Reading a binder interface on a Giardia cyclin, one substitution at a time

The residue to watch on this target is a tryptophan. It sits in a loop beside two helices, broad, flat and mostly greasy, and a binder that covers it has a natural anchor. The target is a cyclin from Giardia intestinalis, possibly only one domain of it, and the binder is a minibinder of 91 residues. Each effect described here is read from the interface score that a structure prediction model assigns: structures and outcomes alike are computed, not measured.

Target sequence: MPLARNQRPDPPDERPIYIFYVPEEEFQESIVMYLKELSHARYMPTGIHALLSELDLSSDAHLDVFIYTCSILKRISRKNPSLLNIETILDYFAACFIISYSMLSDLTPPLHEWADALGKPYSERRLLQLQRKALLLLRWEIFISRRQYDWMCREIQRTHAELGYKPPTRSKQFDYRDYRRGFR
Starting binder sequence: MLSREDKEFLRLFEEQIERQVDAFERGGDFDDDFFFFLYRRFRNRDFFDVDEVREFFHGGFFFDRKNREEKIKFLDFILRLFFKLLKKFFR

The two are predicted to dock like this:
């Protein structure tokens, strides 16, 4: 006997994506945990939190860029399983962040502005070399579909939950909706 | 949906970037001739911000094609144009 319309369970993937409404430190730790998984690392390199904080400032807290970056890095990892590791993950995160920001923002800042913001070890020349390595590994396939983007949002929510954090309340999610949603 | 001409332009622009990456890695001269070929061929198709191209070349004319800093600036410029094209075509 088919269920009545009001008795059917909701589809499993209709719950709201909340990761844009968590505290900044929880978001950053959720990203770090995902990067550990991608790089098959037990520990992240010294400087990971400094890099994430500087990229957050340079992007004016565009959290969608962080999600896009993880999606691009996942694509690199699938094409080159051993490339991302403890020695390379920071460099490829920085390069892919710049690519992702250029795809999502109305602005396309020149590399000297990124180099100024990030400081050593990231000179303009170093960032250019890293960016082109990433593009070649991606075979220039840098568009992330909405489905792929949403999938990554849910992956970061998974790492958020595994760290023991709780989802934000519904009231707080609504308060931040227009401020922190993707694509400004 | 991309037209055949849009797809061909993107393929040629990717080739332009690969040529400049190869020249940069080998230490050869940067080569803006292929860029200007694409620019002249496609300028009537609104693929380029004409003012941005003019500003880059008028504000920083390149006399020394072996200069490594100028190669970096040119390749950065080309990549930024590529990102703008992708945003235009897939937005």
């Amino acid at each position: 006997m088919p269920l009545a319309r009001n008795q059917r369970p909701d589809p499993p993937d209709e719950r709201p994506i909340y990761i844009f409404y968590v505290p900044e430190e929880e978001f950053q730790e959720s990203i770090v945990m995902y990067l550990k998984e991608l790089s098959h690392a037990r520990y992240m390199p010294t400087g990971i939190h400094a890099l994430l904080s500087e990229l957050d400032l340079s992007s004016d807290a565009h959290l969608d860029v962080f999600i896009y970056t993880c999606s691009i890095l996942k694509r690199i990892s699938r094409k080159n399983p051993s490339l991302l590791n403890i020695e390379t993950i920071l460099d490829y995160f920085a390069a892919c962040f710049i690519i992702s920001y250029s795809m999502l923002s109305d602005l396309t800042p020149p590399l000297h502005e990124w180099a100024d913001a990030l400081g050593k070890p990231y000179s303009e020349r170093r960032l250019l070399q890293l960016q082109r390595k990433a593009l070649l590994l991606l075979r220039w396939e840098i568009f992330i579909s909405r489905r792929q983007y949403d999938w990554m949002c849910r992956e970061i929510q998974r790492t958020h939950a595994e760290l023991g954090y709780k989802p934000p309340t519904r009231s707080k999610q609504f308060d931040y909706r227009d401020y922190r949603r993707g694509f400004r | 949906m991309l037209s055949r001409e849009d797809k061909e332009f993107l393929r040629l622009f990717e080739e332009q970037i690969e040529r400049q990456v190869d020249a940069f890695e080998r230490g050869g001269d940067f080569d803006d001739d292929f860029f200007f070929f694409l620019y002249r061929r496609f300028r009537n198709r609104d693929f380029f911000d004409v003012d941005e191209v003019r500003e880059f070349f008028h504000g920083g004319f390149f006399f020394d094609r072996k200069n490594r800093e100028e190669k970096i600036k040119f390749l950065d410029f080309i990549l930024r144009l590529f990102f703008k094209l992708l945003k235009k075509f897939f937005r």

The tryptophan is the target's Trp140. In the starting design two binder helices share the work. Helix 1 lays Glu14, Ile17 and Glu18 against Trp140, and places Val21 and Glu25 by the target's Arg132. Helix 4 adds Leu79 and Phe82 at Trp140, then runs along Glu124, Arg125 and Leu128 on one side and Ile99, Ser102, Met103 and Ile142 on the other. The starting design is the first template; a design replaces it only when it is predicted to do better.

1. Q: On helix 1, binder Glu25 touches the target's Arg132 and forms a salt bridge with it. What happens with E25G, which removes the side chain altogether?

A: The design is predicted to bind more weakly, and the template stays. The model no longer settles on a confident placement, so there are no new contacts to read. Glycine cannot pair with Arg132's charge, which may be part of the cost.

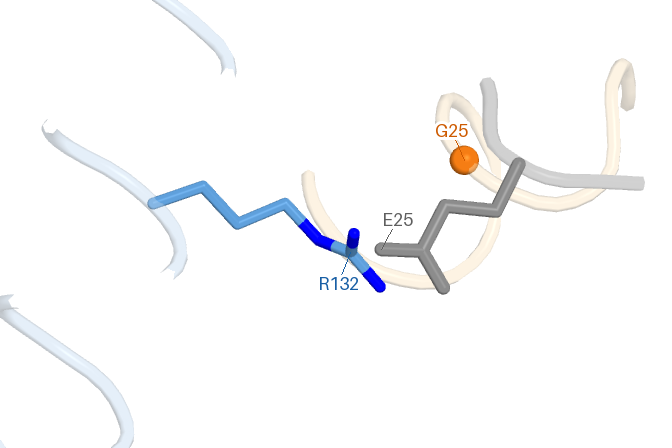
Close-up of E25G, with the old side chain gray, the new residue orange and the target's Arg132 blue. Dashes in these pictures mark polar contacts in a single prediction; the text goes by what most predictions agree on, which may be fewer bonds.

2. Q: Now take E14D + E25R + D76F. Glu14 touches Trp140, Glu25 pairs with Arg132, and Asp76 on helix 4 hydrogen-bonds to the backbone of the target's Leu111 while also touching Pro110 and lying near the like-charged Glu124. Can all three change at once?

A: Predicted affinity decreases greatly, and the template is kept. The interface has no dependable pose, and the three effects cannot be separated. One likely contributor is that phenylalanine's side chain cannot make the hydrogen bond that aspartate made to Leu111.

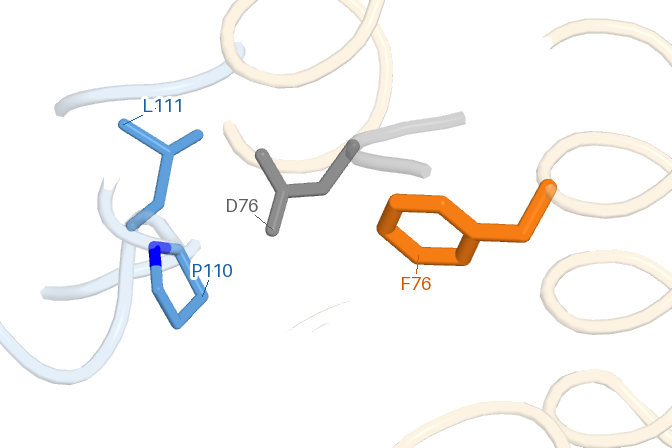
Close-up of D76F laid onto the earlier design's pose, near the target's Pro110 and Leu111.

3. Q: Next comes I72R + K87P, both on helix 4. Ile72 rests against Glu124, Arg125 and Leu128; Lys87 touches Ser102 and Met103 and hydrogen-bonds to the backbone of Ser102 and Ser105. What would an arginine and a proline do there?

A: A large predicted loss follows, so the template does not move. No trustworthy contacts replace the old ones. Proline generally fits poorly inside a helix and lacks lysine's charged, hydrogen-bonding end, so it is a plausible culprit, though I72R may share the blame.

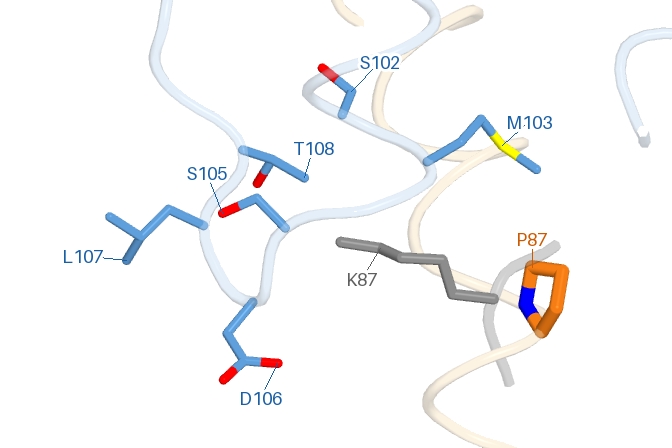
Close-up of K87P laid onto the earlier design's pose, with target residues including Ser102, Met103 and Ser105.

4. Q: Binder Arg80, on helix 4, lies against the target's Thr108 and Pro110. Arg91, in the loop at the chain's end, only grazes Phe183. How does the pair R80H + R91K fare?

A: It is predicted to bind much more weakly, and the template holds. The predicted complex is too uncertain to show what the new residues touch. Histidine is shorter than arginine and may cover less of the Thr108 and Pro110 surface, but the pair leaves that unproven.

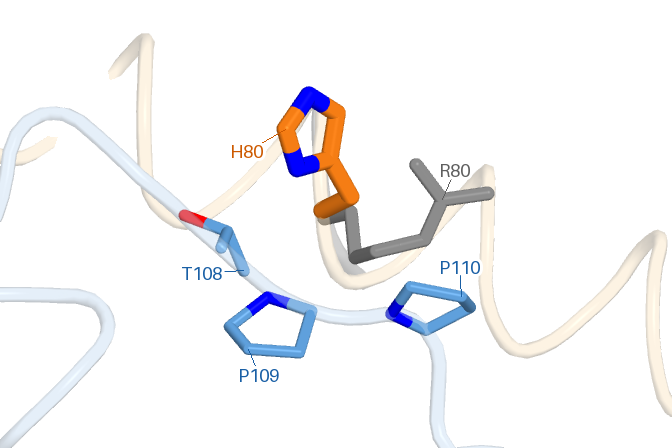
Close-up of R80H beside the target's Thr108, Pro109 and Pro110.

5. Q: Consider E25D + I72W + R91I. The first shortens the acid that pairs with Arg132, the second puts a large aromatic ring where Ile72 met Glu124, Arg125 and Leu128, and the third makes the grazing Arg91 greasy. Does the interface accept them?

A: Predicted affinity decreases, and the template remains. Once more the model offers no firm arrangement. Tryptophan is much bulkier than isoleucine and may simply be too large for this spot, although the other two substitutions could also matter.

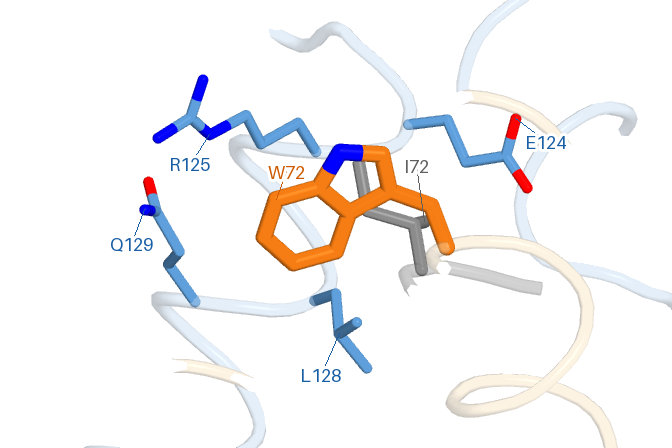
Close-up of I72W, with the target's Glu124, Arg125, Leu128 and Gln129.

6. Q: What of R68F + D76L + R80A? Arg68 touches Arg125 despite their like charges, Asp76 holds the backbone of Leu111, and Arg80 covers Thr108 and Pro110. All three helix 4 side chains lose their charge here.

A: The predicted loss is large, and the template survives. The new contacts cannot be read with any confidence. Leucine, like phenylalanine before it, cannot replace the hydrogen bond from Asp76, which is a reasonable part of the explanation but not an isolated one.

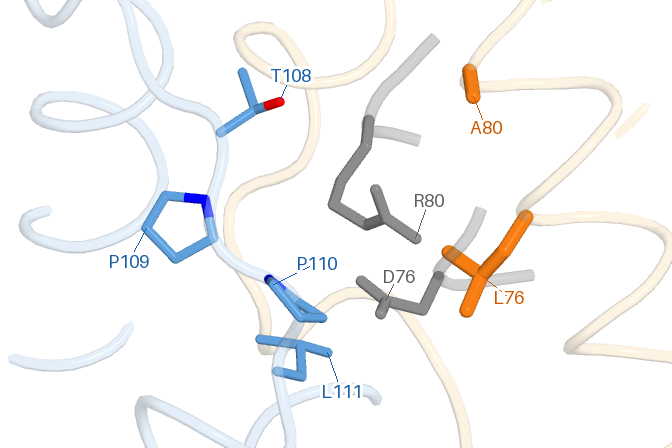
Close-up of D76L and R80A laid onto the earlier design's pose, with the target's Thr108, Pro109, Pro110 and Leu111.

7. Q: Position 72 can be tested more gently. I72L alone swaps one greasy side chain for another of the same size, at a place where isoleucine touches Glu124, Arg125 and Leu128. Does the branching matter?

A: Predicted binding is essentially unchanged, so the template stays as it is. Leu72 meets the same three target residues, while Arg68 loses its contact with Arg125. The similar size and greasiness of the two side chains probably explain the even result.

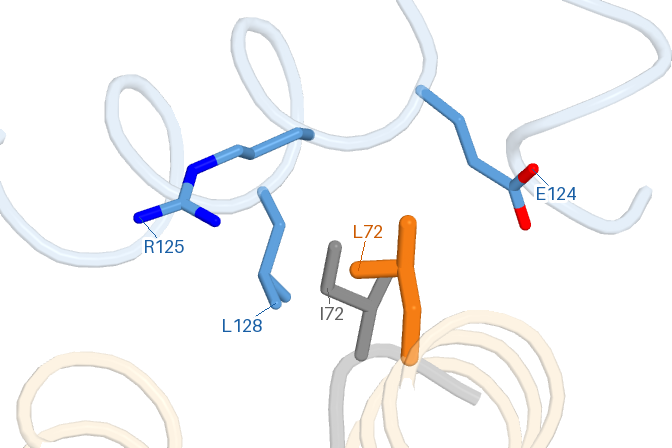
Close-up of I72L against the target's Glu124, Arg125 and Leu128.

8. Q: V21I + E25G + F82Y brings glycine back at position 25, now in company. Val21 touches Arg132, Glu25 pairs with Arg132, and Phe82 lies on Trp140. What does the trio do?

A: It is predicted to bind far more tightly, and becomes the new template. Ile21 now reaches Leu128 as well as Arg132, Tyr82 stays on Trp140, and Gly25 only brushes Arg125 and Gln129. Asp22 gains contact with Arg132 and Leu79 with Gln131, while Arg68 loses Arg125. Isoleucine's extra carbon may help it span two residues, but no single substitution can claim the gain.

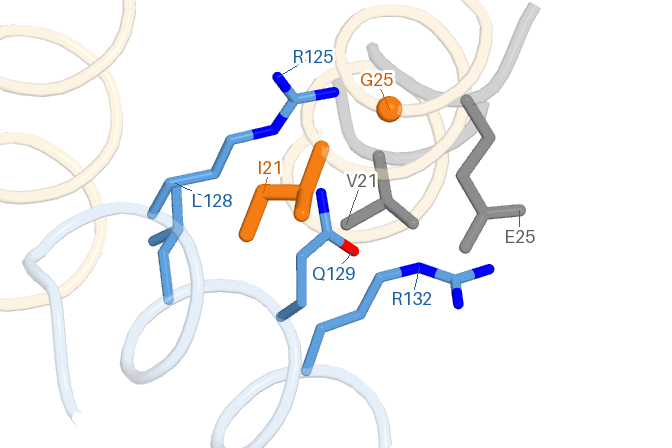
Close-up of V21I and E25G, with the target's Arg125, Leu128, Gln129 and Arg132.

9. Q: On this template, I72Q + F83T + K84Y alters three neighbours on helix 4. Ile72 touches Glu124 and Arg125, Phe83 sits among Ile99, Ser102 and Ile142, and Lys84 just reaches Thr108. Will more polar groups at 72 and 83 serve?

A: A large predicted loss says not in this combination, and the template is retained. The pose is again unreliable. Threonine is smaller and more polar than phenylalanine, so it probably fills the greasy patch around Ile99 and Ile142 less well.

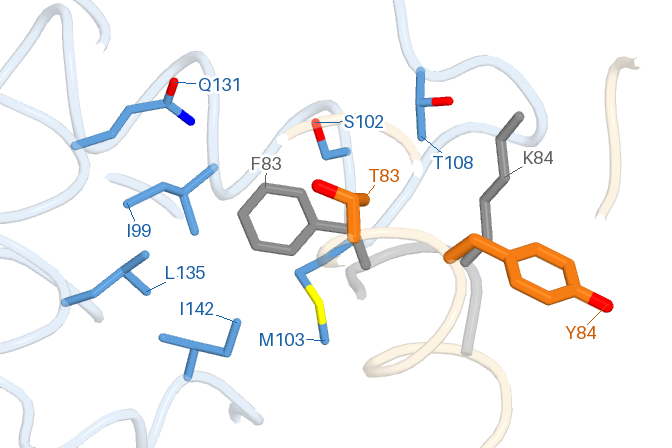
Close-up of F83T and K84Y laid onto the earlier design's pose, with target residues including Ile99, Ser102, Thr108 and Ile142.

10. Q: L75Y + R80A pairs a larger residue with a smaller one. Leu75 touches the target's Leu128, and Arg80 again covers Thr108 and Pro110. Can the helix take both?

A: Predicted affinity falls sharply, and the template is unchanged. No confident contacts emerge. Alanine is too short to cover what arginine covered, a likely cost, but the tyrosine may be equally responsible.

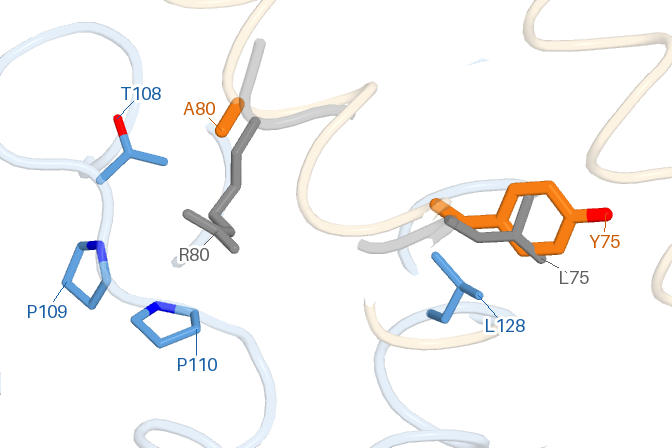
Close-up of L75Y and R80A, with the target's Thr108, Pro109, Pro110 and Leu128.

11. Q: I72L returns, this time on the template with Ile21, Gly25 and Tyr82. Here Ile72 touches Glu124 and Arg125 but not Leu128. Does the new setting change the answer?

A: It does: the design shows a predicted gain and becomes the template. Leu72 meets Leu128 along with Glu124 and Arg125. Glu18 now touches Arg132 and forms a salt bridge with it, while Asp76 loses Pro110. The recovered greasy contact with Leu128 may explain part of the gain; in the starting design isoleucine already had it.

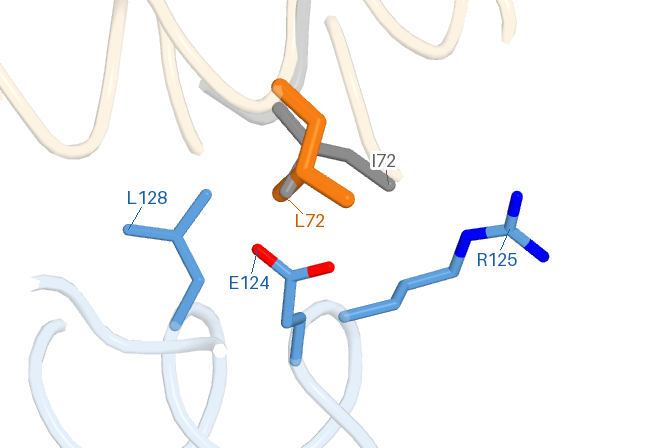
Close-up of I72L on the later template, with the target's Glu124, Arg125 and Leu128.

12. Q: Asp22, on helix 1, touches the target's Arg132. Opposite charges look useful there, so what does D22A cost?

A: Nearly nothing: predicted affinity holds level, and the template is kept. Ala22 still touches Arg132. The aspartate's charge therefore seems to add little at this stage, perhaps because Glu18 already pairs with the same arginine.

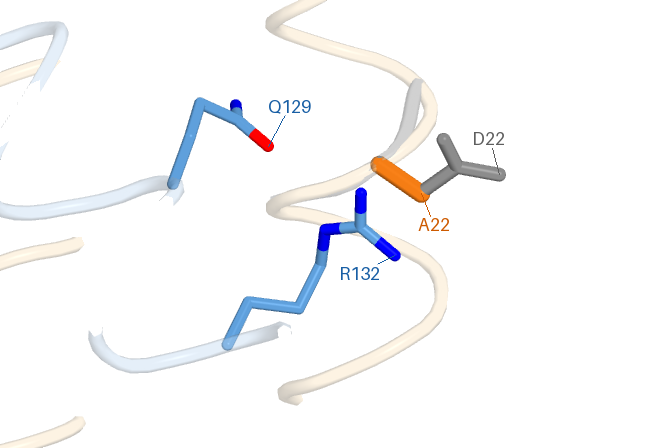
Close-up of D22A near the target's Gln129 and Arg132.

13. Q: Lys88 is on helix 4 but has no steady contact with the target. Does K88E, a full reversal of charge, make itself felt?

A: Hardly; the prediction is about even, and the template stands. Glu88 has no steady contact either, though Asp76 regains Pro110. A side chain that does not meet the target would be expected to have little influence.

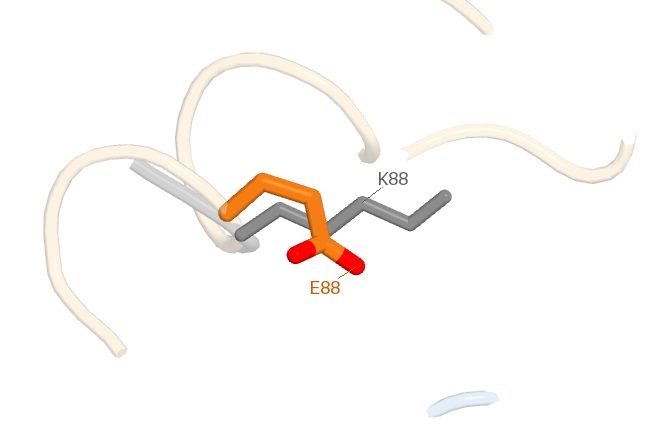
Close-up of K88E, with the old binder laid onto the new pose and no target residue close enough to be drawn.

14. Q: E18S + F90A trims both helices. Glu18 touches Arg132 and Leu136 and holds a salt bridge to Arg132, while Phe90 near the end of helix 4 touches Phe143. Can such large side chains be given up?

A: This design is predicted to bind more tightly and becomes the template. Ser18 hydrogen-bonds to Arg132 through its backbone and also through its side chain, and Ala90 still touches Phe143. Phe83 gains Leu135, and Lys84 hydrogen-bonds to the backbone of Asp106. Serine's small polar group may make up for the lost salt bridge, but the two substitutions are not separated.

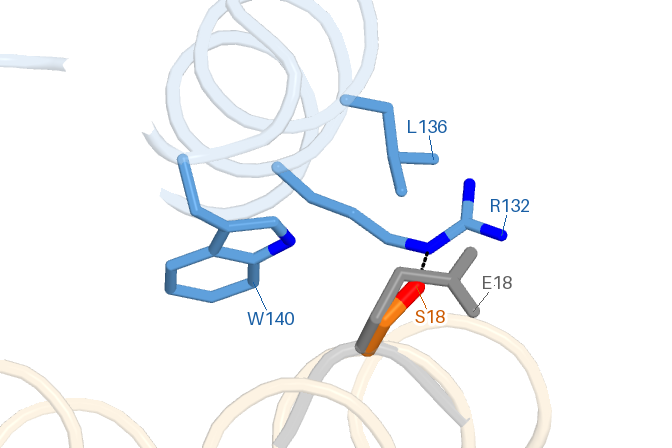
Close-up of E18S, with the target's Arg132, Leu136 and Trp140.

15. Q: I17V + K73S + R91Q touches three places. Ile17 lies on Trp140, Lys73 forms a salt bridge with Glu124, and Arg91 has no steady contact. Is this a harmless trim?

A: Predicted affinity decreases, and the template remains. Val17 keeps Trp140, but Ser73 has no steady contact, Phe24 loses Arg125, and Lys84 loses its hydrogen bond to Asp106. Serine carries no charge to pair with Glu124, the likeliest single reason, though the trio hides each share.

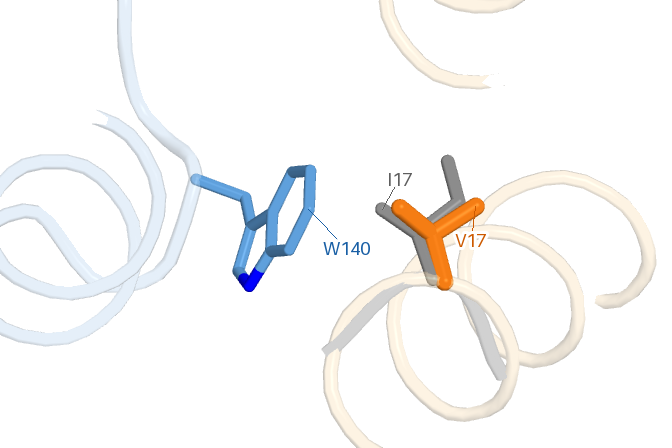
Close-up of I17V beside the target's Trp140.

16. Q: Arg68 sits near the target's Arg125, like charge facing like. R68E should turn that repulsion into attraction. Does it pay?

A: The design is predicted to bind more weakly, and the template is not replaced. Glu68 does form the salt bridge with Arg125, and Asp76 is no longer close to Glu124, yet Lys84 loses its hydrogen bond to the backbone of Asp106. The contacts do not clearly explain the loss.

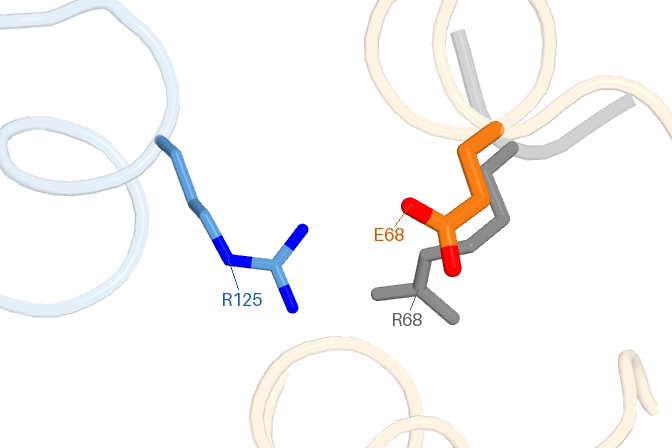
Close-up of R68E beside the target's Arg125.

The best design overall is therefore the one that took E18S + F90A on top of V21I, E25G, F82Y and I72L. It is predicted to bind far more tightly than the starting design, with a confident interface.

Final binder sequence: MLSREDKEFLRLFEEQISRQIDAFGRGGDFDDDFFFFLYRRFRNRDFFDVDEVREFFHGGFFFDRKNREEKLKFLDFILRLYFKLLKKFAR

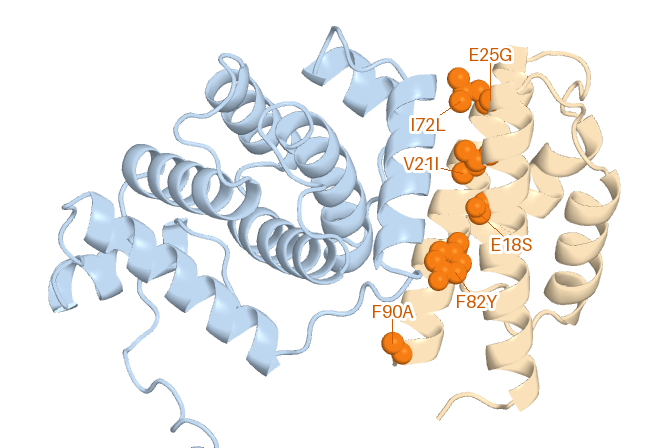
The whole final complex, target pale blue and binder pale orange, with the side chains that differ from the start shown as orange spheres.

What, then, does this target want from a binder? The predictions favor a greasy and aromatic cover for Trp140, supplied by Ile17, Leu79 and Tyr82, with Glu14 alongside. Near Arg132 they favor Ile21, which also reaches Leu128, and a small polar Ser18. Position 25 depends on its surroundings: glycine alone costs the starting design, yet it belongs to the trio with the large gain.

On helix 4, position 72 suits a medium-sized greasy residue. Leucine is neutral or better, while arginine, tryptophan and glutamine appear only in combinations that lose. Leu75 and Phe83 likewise look worth keeping greasy, and Lys73 worth keeping charged opposite Glu124. Asp76, Arg80 and Lys87 meet the stretch from Ser102 to Leu111, and every design that changes one of them is predicted to do much worse, though always with other substitutions present.

The predictions advise against proline at 87, against greasy replacements at 76, and against shortening Arg80. They also warn against trusting charge alone: R68E gains a salt bridge and still loses. Asp22 and Lys88 leave more freedom, since a single substitution at either changes little. Whether any of these designs truly binds remains for experiment to show.